Mutating a minibinder against a winged helix-turn-helix protein

The target is a winged helix-turn-helix domain-containing protein from Aliarcobacter cryaerophilus.

Target sequence: MEENNLLQIKLDKNIYYSFVDKNIIKNGEKITLTKNEVLFLELLLEKPNHLISKNIIENSVFKASVDENTLRNMVYRLRKKIDTDTIATIKDLGYIIKIK

Starting minibinder: MSAEEVLRLASSNPQLASRLGNLARTFEQEGPEAAEREIDRYRKEFGTASERIIFRRMARELLRVLKREERERAASQ

This is the structural model for those sequences.
């Protein structure tokens, strides 16, 4: 029996994101995301494989200017929940989510 | 997955159901190229980010399945 689940997306081997539950599913286990992590991840997922600028992220996720450590720390925490390779930093410009 | 199953997944979200229903009608009346253009037209006009992402995924699957079902009907003639 095949599962064709349009309500989630594969991020990497055995790592999925559920659009309904707003959770990472990693090796079958649900990992909770903060509200800002959800906003950031979905912002990237609207244009996969495209650079999303720091300015766009600040406006869409934080609704205010934040220092660079705030954004970097959120991305660090999100990478621990997914993996280190799915979201790439483009130095001085922003972030890209790599989806096959 | 069948076209009916894709539309059933959307049934709990009226915006998704309506937009996918419109897409199916465009496919039937105007063909697959028109339906593909309709997907692009909806990209940034509604709902939340999740709803837009889910719509595009469901729309692509619906179009793929409608093309398959059309080929199967033609082959049975």
């Amino acid at each position: 029996m095949e599962e064709n689940n349009l309500l989630q997306i594969k991020l990497d081997k055995n790592i999925y994101y559920s659009f309904v539950d707003k959770n990472i599913i990693k090796n079958g286990e649900k990992i909770t995301l903060t509200k800002n992590e959800v906003l950031f991840l979905e912002l990237l997922l609207e244009k996969p494989n495209h650079l999303i600028s720091k300015n766009i992220i600040e406006n869409s996720v934080f609704k205010a200017s934040v220092d660079e450590n705030t954004l970097r720390n959120m991305v660090y925490r999100l990478r621990k929940k997914i993996d280190t390779d799915t979201i790439a930093t483009i130095k001085d410009l922003g972030y890209i989510i790599k989806i096959k | 997955m069948s076209a009916e199953e894709v539309l059933r997944l959307a049934s709990s979200n009226p915006q998704l159901a309506s937009r996918l229903g419109n897409l199916a009608r465009t496919f039937e009346q105007e063909g697959p190229e028109a339906a593909e253009r309709e997907i692009d037209r909806y990209r940034k006009e509604f709902g939340t980010a999740s709803e837009r992402i889910i719509f595009r995924r469901m729309a692509r699957e619906l179009l793929r399945v409608l093309k398959r079902e059309e080929r199967e009907r033609a082959a049975s003639q």

Every structure and binding effect below is a model's prediction, presumably a sensible estimate but never a measurement.

1. The binder mutation E61R leaves computed binding about level with the starting design, which remains the reference, meaning the best design so far. Glu61, on the binder's helix 4, hydrogen-bonds to target Asn4 and rests against target Leu6. Arginine gives up the hydrogen bond and only grazes Leu6, which suggests that these glutamate contacts contribute little.

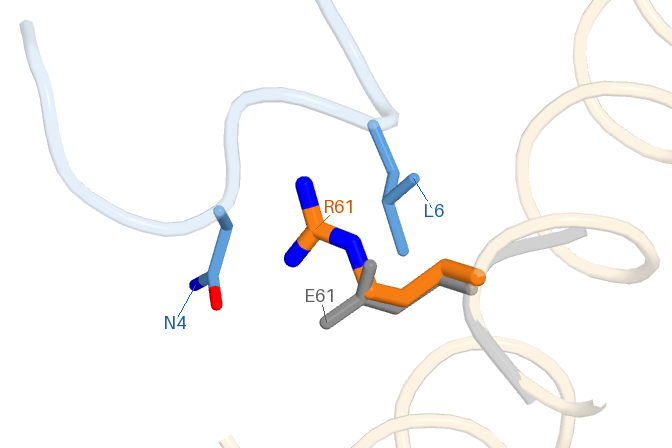
E61R beside target Asn4 and Leu6, with the old side chain in gray, the new one in orange and target residues in blue. In every panel, a dashed line is a polar contact in that particular model; the text follows the consensus of the predictions, so the two can differ.

2. I53G is predicted to bind far worse and is dropped. In the reference, Ile53 on helix 4 nestles against target Phe19, Glu42, Leu45 and Glu46; with glycine, the model cannot place the binder reliably. Removing the side chain probably empties a hydrophobic contact site, and glycine's flexibility may also weaken the helix.

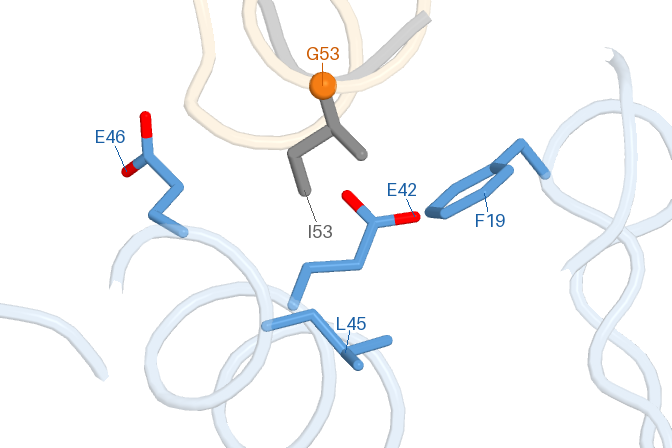
I53G laid onto the reference pose, with target Phe19, Glu42, Leu45 and Glu46.

3. R52Y/R56S scores below the reference and is not kept. Both arginines sit on helix 4, where Arg52 forms a salt bridge with target Glu46 and Arg56 only brushes it. The variant's binding mode is uncertain. Losing positive charge near a glutamate is a plausible cause, but this step cannot separate the two mutations.

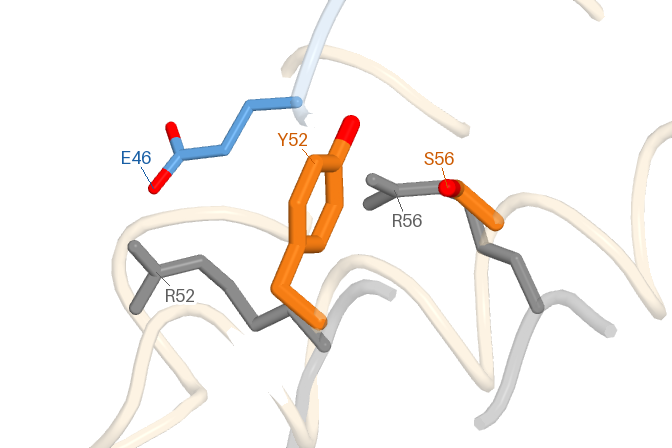
R52Y/R56S shown with target Glu46.

4. R57K makes no appreciable difference to predicted binding, so the arginine stays. Arg57 on helix 4 hydrogen-bonds to the backbone of target Gln8 and lies against target Ile9. Lysine preserves that bond while leaning on target Leu6 instead. Either long, positively charged hydrogen-bond donor seems able to do the job.

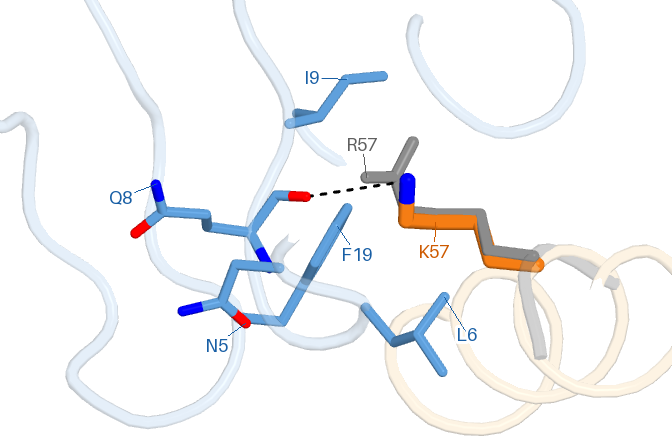
R57K among target Asn5, Leu6, Gln8, Ile9 and Phe19.

5. Computed binding goes down with A49N/E61Q, and the pair is discarded. On helix 4 of the reference, Ala49 touches target Glu46, while Glu61 meets target Asn4 and Leu6. The variant has no dependable pose to compare. Asparagine is more polar than alanine and less favorable in a helix, which may matter, though neither mutation is tested alone.

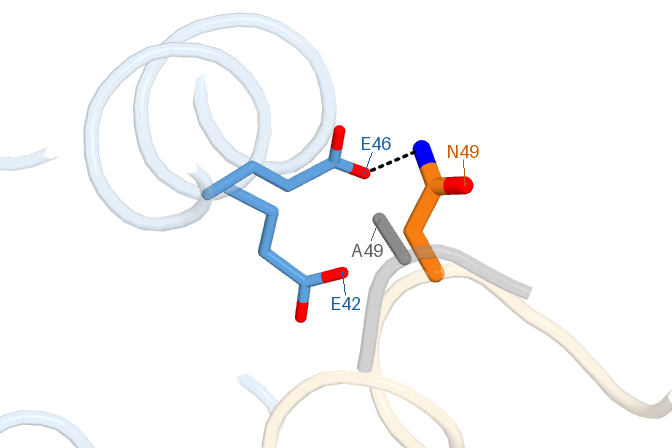
A49N next to target Glu42 and Glu46.

6. M1S/A49Y is expected to hurt binding, so the reference stands. Met1, in the binder's N-terminal loop, normally rests on target Asn4, and binder Ala49 sits against target Glu46. Serine shortens the first side chain and tyrosine greatly enlarges the second. With the new arrangement unresolved, either lost contact or crowding could be responsible.

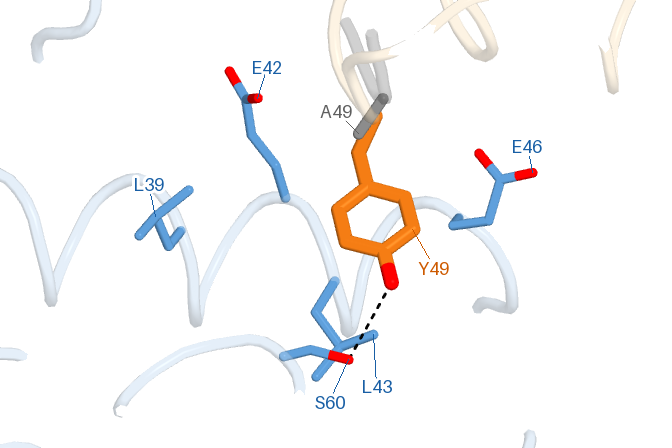
A49Y with target Leu39, Glu42, Leu43, Glu46 and Ser60.

7. S50T/I53F scores far below the reference and is set aside. Ser50 on helix 4 hydrogen-bonds to target Lys22 and Glu42, and a backbone hydrogen bond also links it to Glu42. One turn along, binder Ile53 fits against target Phe19 and Leu45. Both replacements add bulk and may overfill this patch, although the model offers no trustworthy pose to show it.

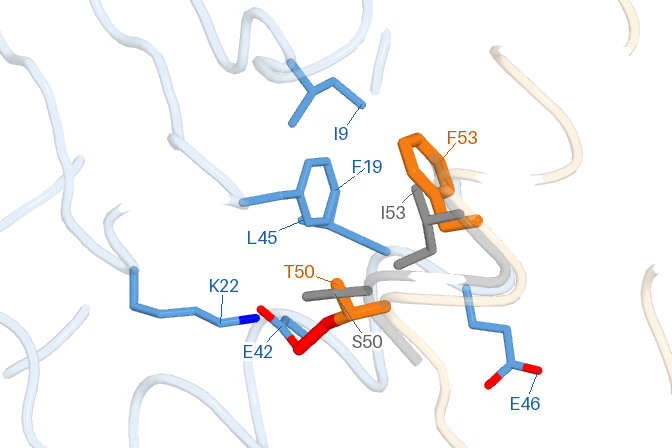
S50T/I53F amid target Ile9, Phe19, Lys22, Glu42, Leu45 and Glu46.

8. S50K is predicted to impair binding severely and is rejected. The serine's hydrogen bonds to target Lys22 and Glu42 give way to an ill-defined interface. A lysine could in principle pair with Glu42, but it is probably too long for a site that suits serine, and it would bring positive charge close to Lys22.

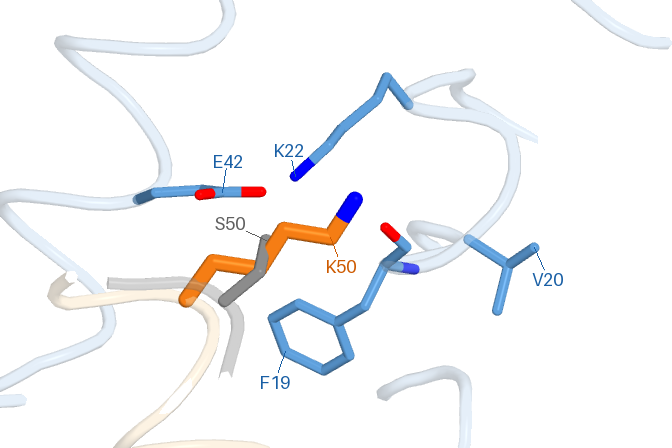
S50K superimposed on the reference pose, with target Phe19, Val20, Lys22 and Glu42.

9. With K44R/R57E, computed binding falls sharply, and neither mutation is retained. Lys44 on the binder's helix 3 has no consistent target contact, whereas binder Arg57 bonds to the backbone of target Gln8. Glutamate reverses the charge and cannot donate that hydrogen bond. R57E is therefore the likelier cause, but it is not isolated, and the variant's pose is uncertain.

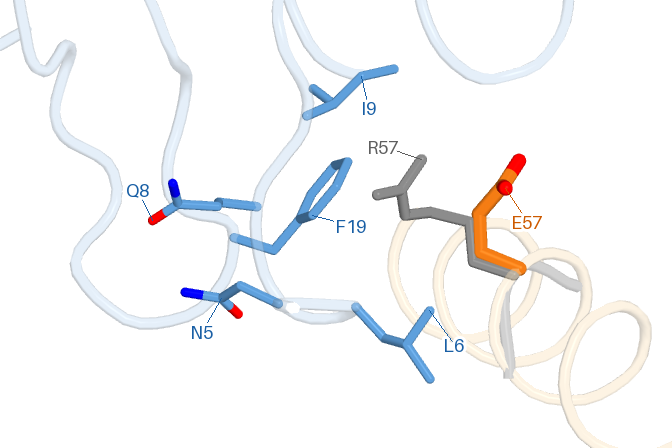
R57E laid onto the reference pose, near target Asn5, Leu6, Gln8, Ile9 and Phe19.

10. R52Y alone is predicted to bind worse, so Arg52 remains. This mutation is thus enough to cause a decline without its partner from step 3. No reliable new contacts emerge, but a neutral tyrosine cannot reproduce the salt bridge to target Glu46, which points to that charge pair being useful.

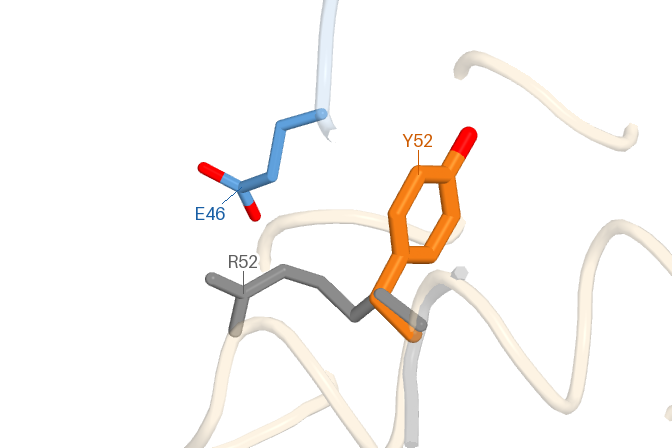
R52Y beside target Glu46.

11. S50H/M58Y is expected to hurt binding greatly and is dropped. In the reference, binder Ser50 bonds to target Lys22 and Glu42, and Met58 on helix 4 lies across target Leu6 and Leu7. The model finds no convincing placement with rings at both sites. The result fits a need for a small residue at position 50, though the tyrosine may share the blame.

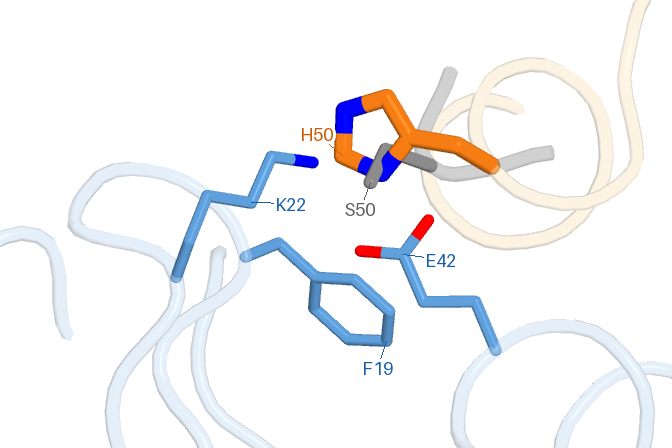
S50H with target Phe19, Lys22 and Glu42.

12. L9M/I53L is predicted to bind far worse, leaving the reference unchanged. Leu9 on the binder's helix 1 touches target Leu6, while binder Ile53 occupies the patch around target Phe19 and Leu45. Both swaps preserve hydrophobic character, yet the pose becomes uncertain. The contacts do not explain so large a loss; side-chain shape may matter at either position.

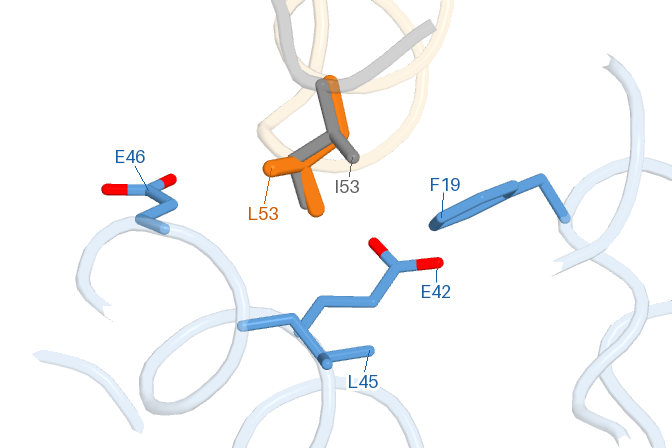
I53L among target Phe19, Glu42, Leu45 and Glu46.

13. A49Y by itself scores below the reference and is not adopted. The decline seen in step 6 therefore does not require M1S. Alanine's methyl group lies directly against target Glu46, and a large aromatic ring probably struggles to fit there, although the variant's own contacts cannot be read with confidence.

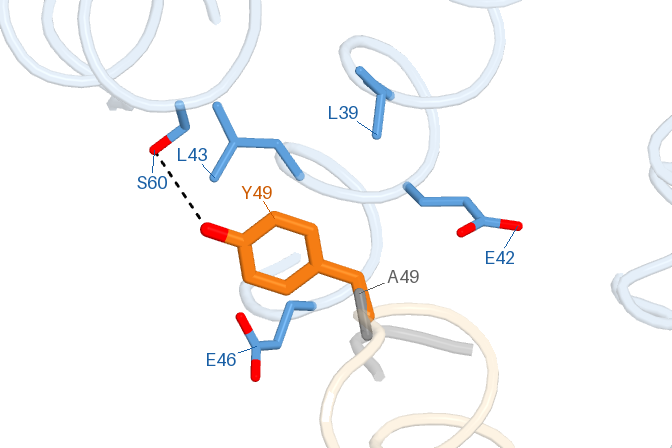
A49Y alongside target Leu39, Glu42, Leu43, Glu46 and Ser60.

14. A49V is predicted to bind about as well as the reference, which keeps its alanine. Valine maintains the contact with target Glu46 and also reaches target Glu42. Elsewhere, binder Met1 now touches target Leu6, and binder Arg43 forms a salt bridge with Glu46. A modestly larger nonpolar side chain seems tolerated, but additional contacts need not mean better predicted binding.

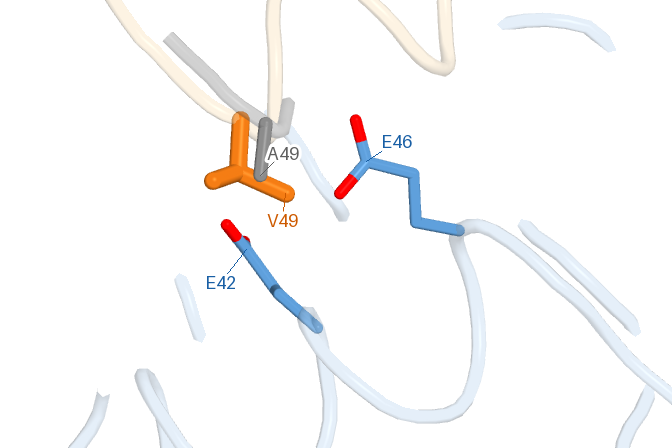
A49V beside target Glu42 and Glu46.

15. M58V is predicted to impair binding, and methionine is retained. Its long, flexible side chain spans target Leu6 and Leu7, whereas the valine variant has no well-defined position on the target. Valine may be too short to reach both leucines, and its branching close to the backbone is less suited to a helix.

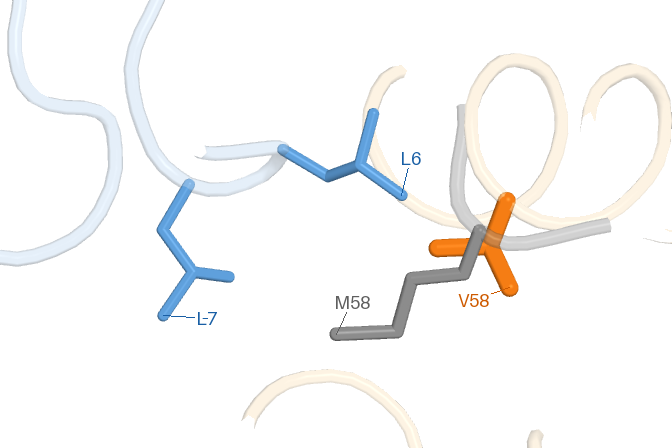
M58V with target Leu6 and Leu7.

16. L9Q/R56H is predicted to bind far better and becomes the reference. Where binder Leu9 only rested on target Leu6, Gln9 keeps that contact and adds hydrogen bonds to the backbone of target Asn4 and Leu6. Binder Met1 also gains contact with Leu6. His56 has no persistent target partner, replacing an arginine that merely skimmed target Glu46. A loop often leaves backbone groups free to pair with a glutamine amide, so Gln9 is the likelier source of the gain, though a contribution from His56 cannot be excluded.

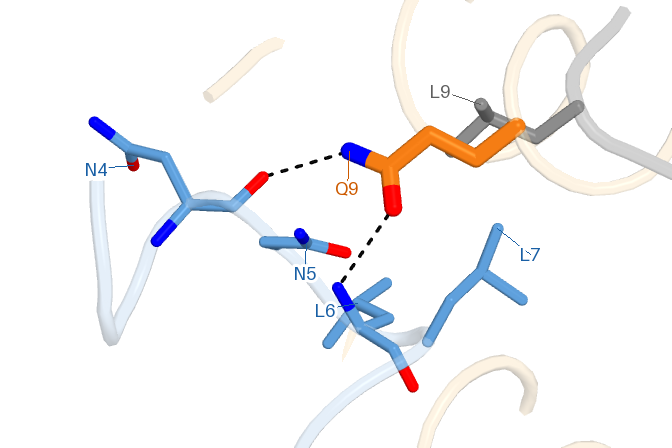
L9Q alongside target Asn4, Asn5, Leu6 and Leu7.

17. E61R, now added to L9Q/R56H, is predicted to improve binding and is carried forward. In this background, binder Glu61 only rests against target Leu6. Arg61 keeps that contact, lies along target Glu2 and forms a salt bridge with it, and hydrogen-bonds to the backbone of target Glu3. The same mutation was neutral in step 1. Perhaps Gln9 now holds the target's acidic N-terminal loop within the arginine's reach, which would explain why the background matters.

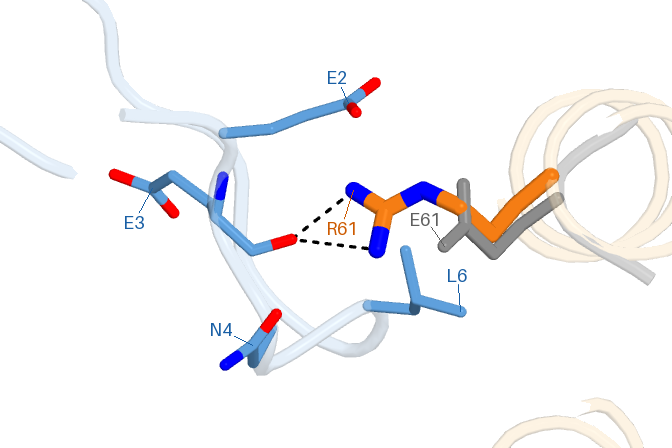
E61R with target Glu2, Glu3, Asn4 and Leu6.

18. Q9S sends computed binding steeply down, so glutamine stays. Serine loses the hydrogen bonds to the backbone of target Asn4 and Leu6 and scarcely reaches Leu6 at all. Binder Val6 also loses its contact with that leucine. Polarity alone is apparently insufficient, and this single mutation supports the idea that glutamine's length and amide group are what suit the site.

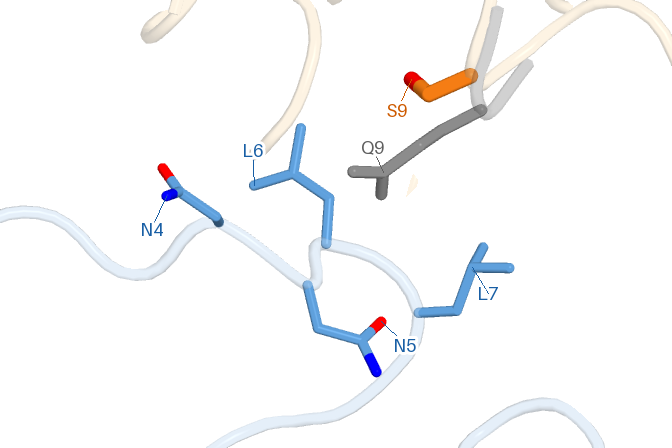
Q9S alongside target Asn4, Asn5, Leu6 and Leu7.

The best design overall carries L9Q/R56H/E61R. It is predicted to bind far better than the starting design, and its interface is modelled with confidence.

Final sequence: MSAEEVLRQASSNPQLASRLGNLARTFEQEGPEAAEREIDRYRKEFGTASERIIFHRMARRLLRVLKREERERAASQ

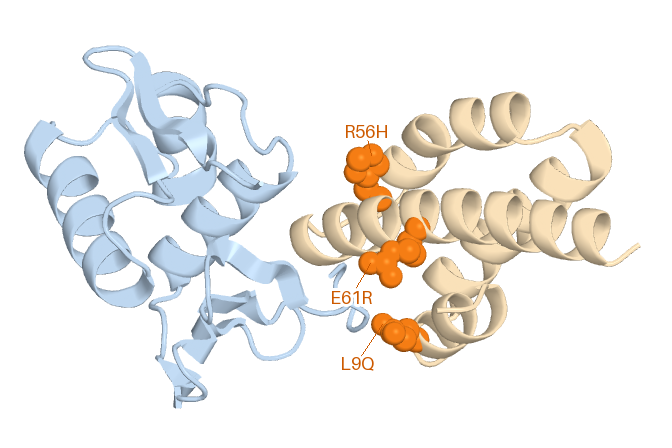
The whole final complex, with the target in pale blue, the binder in pale orange and the side chains changed by L9Q/R56H/E61R as orange spheres.

The predictions favor a binder whose helix 4 fits closely against the target surface formed by Phe19, Lys22, Glu42, Leu45 and Glu46. On the binder, this means a hydrophobic isoleucine at 53, a small hydrogen-bonding serine at 50, an arginine at 52 to pair with target Glu46, and a compact alanine or valine at 49. Further along, arginine or lysine at 57 bonds to the backbone of target Gln8, and a long nonpolar methionine at 58 covers target Leu6 and Leu7. Binder Ile54 contacts target Leu7 and Phe19, but no alternative is tested.

The predicted gains appear to come from engaging the target's N-terminal loop. Glutamine at binder position 9 reaches its backbone, and in the L9Q/R56H background, arginine at 61 pairs with target Glu2. The unmutated binder Arg64 also forms a salt bridge with Glu2 in the final model.

The predictions argue against glycine at binder position 53, lysine at 50, tyrosine at 49 or 52, valine at 58 and serine at 9. The other replacements tried at 50 and 53, and a negative charge at 57, also look risky, although that evidence comes only from paired mutations.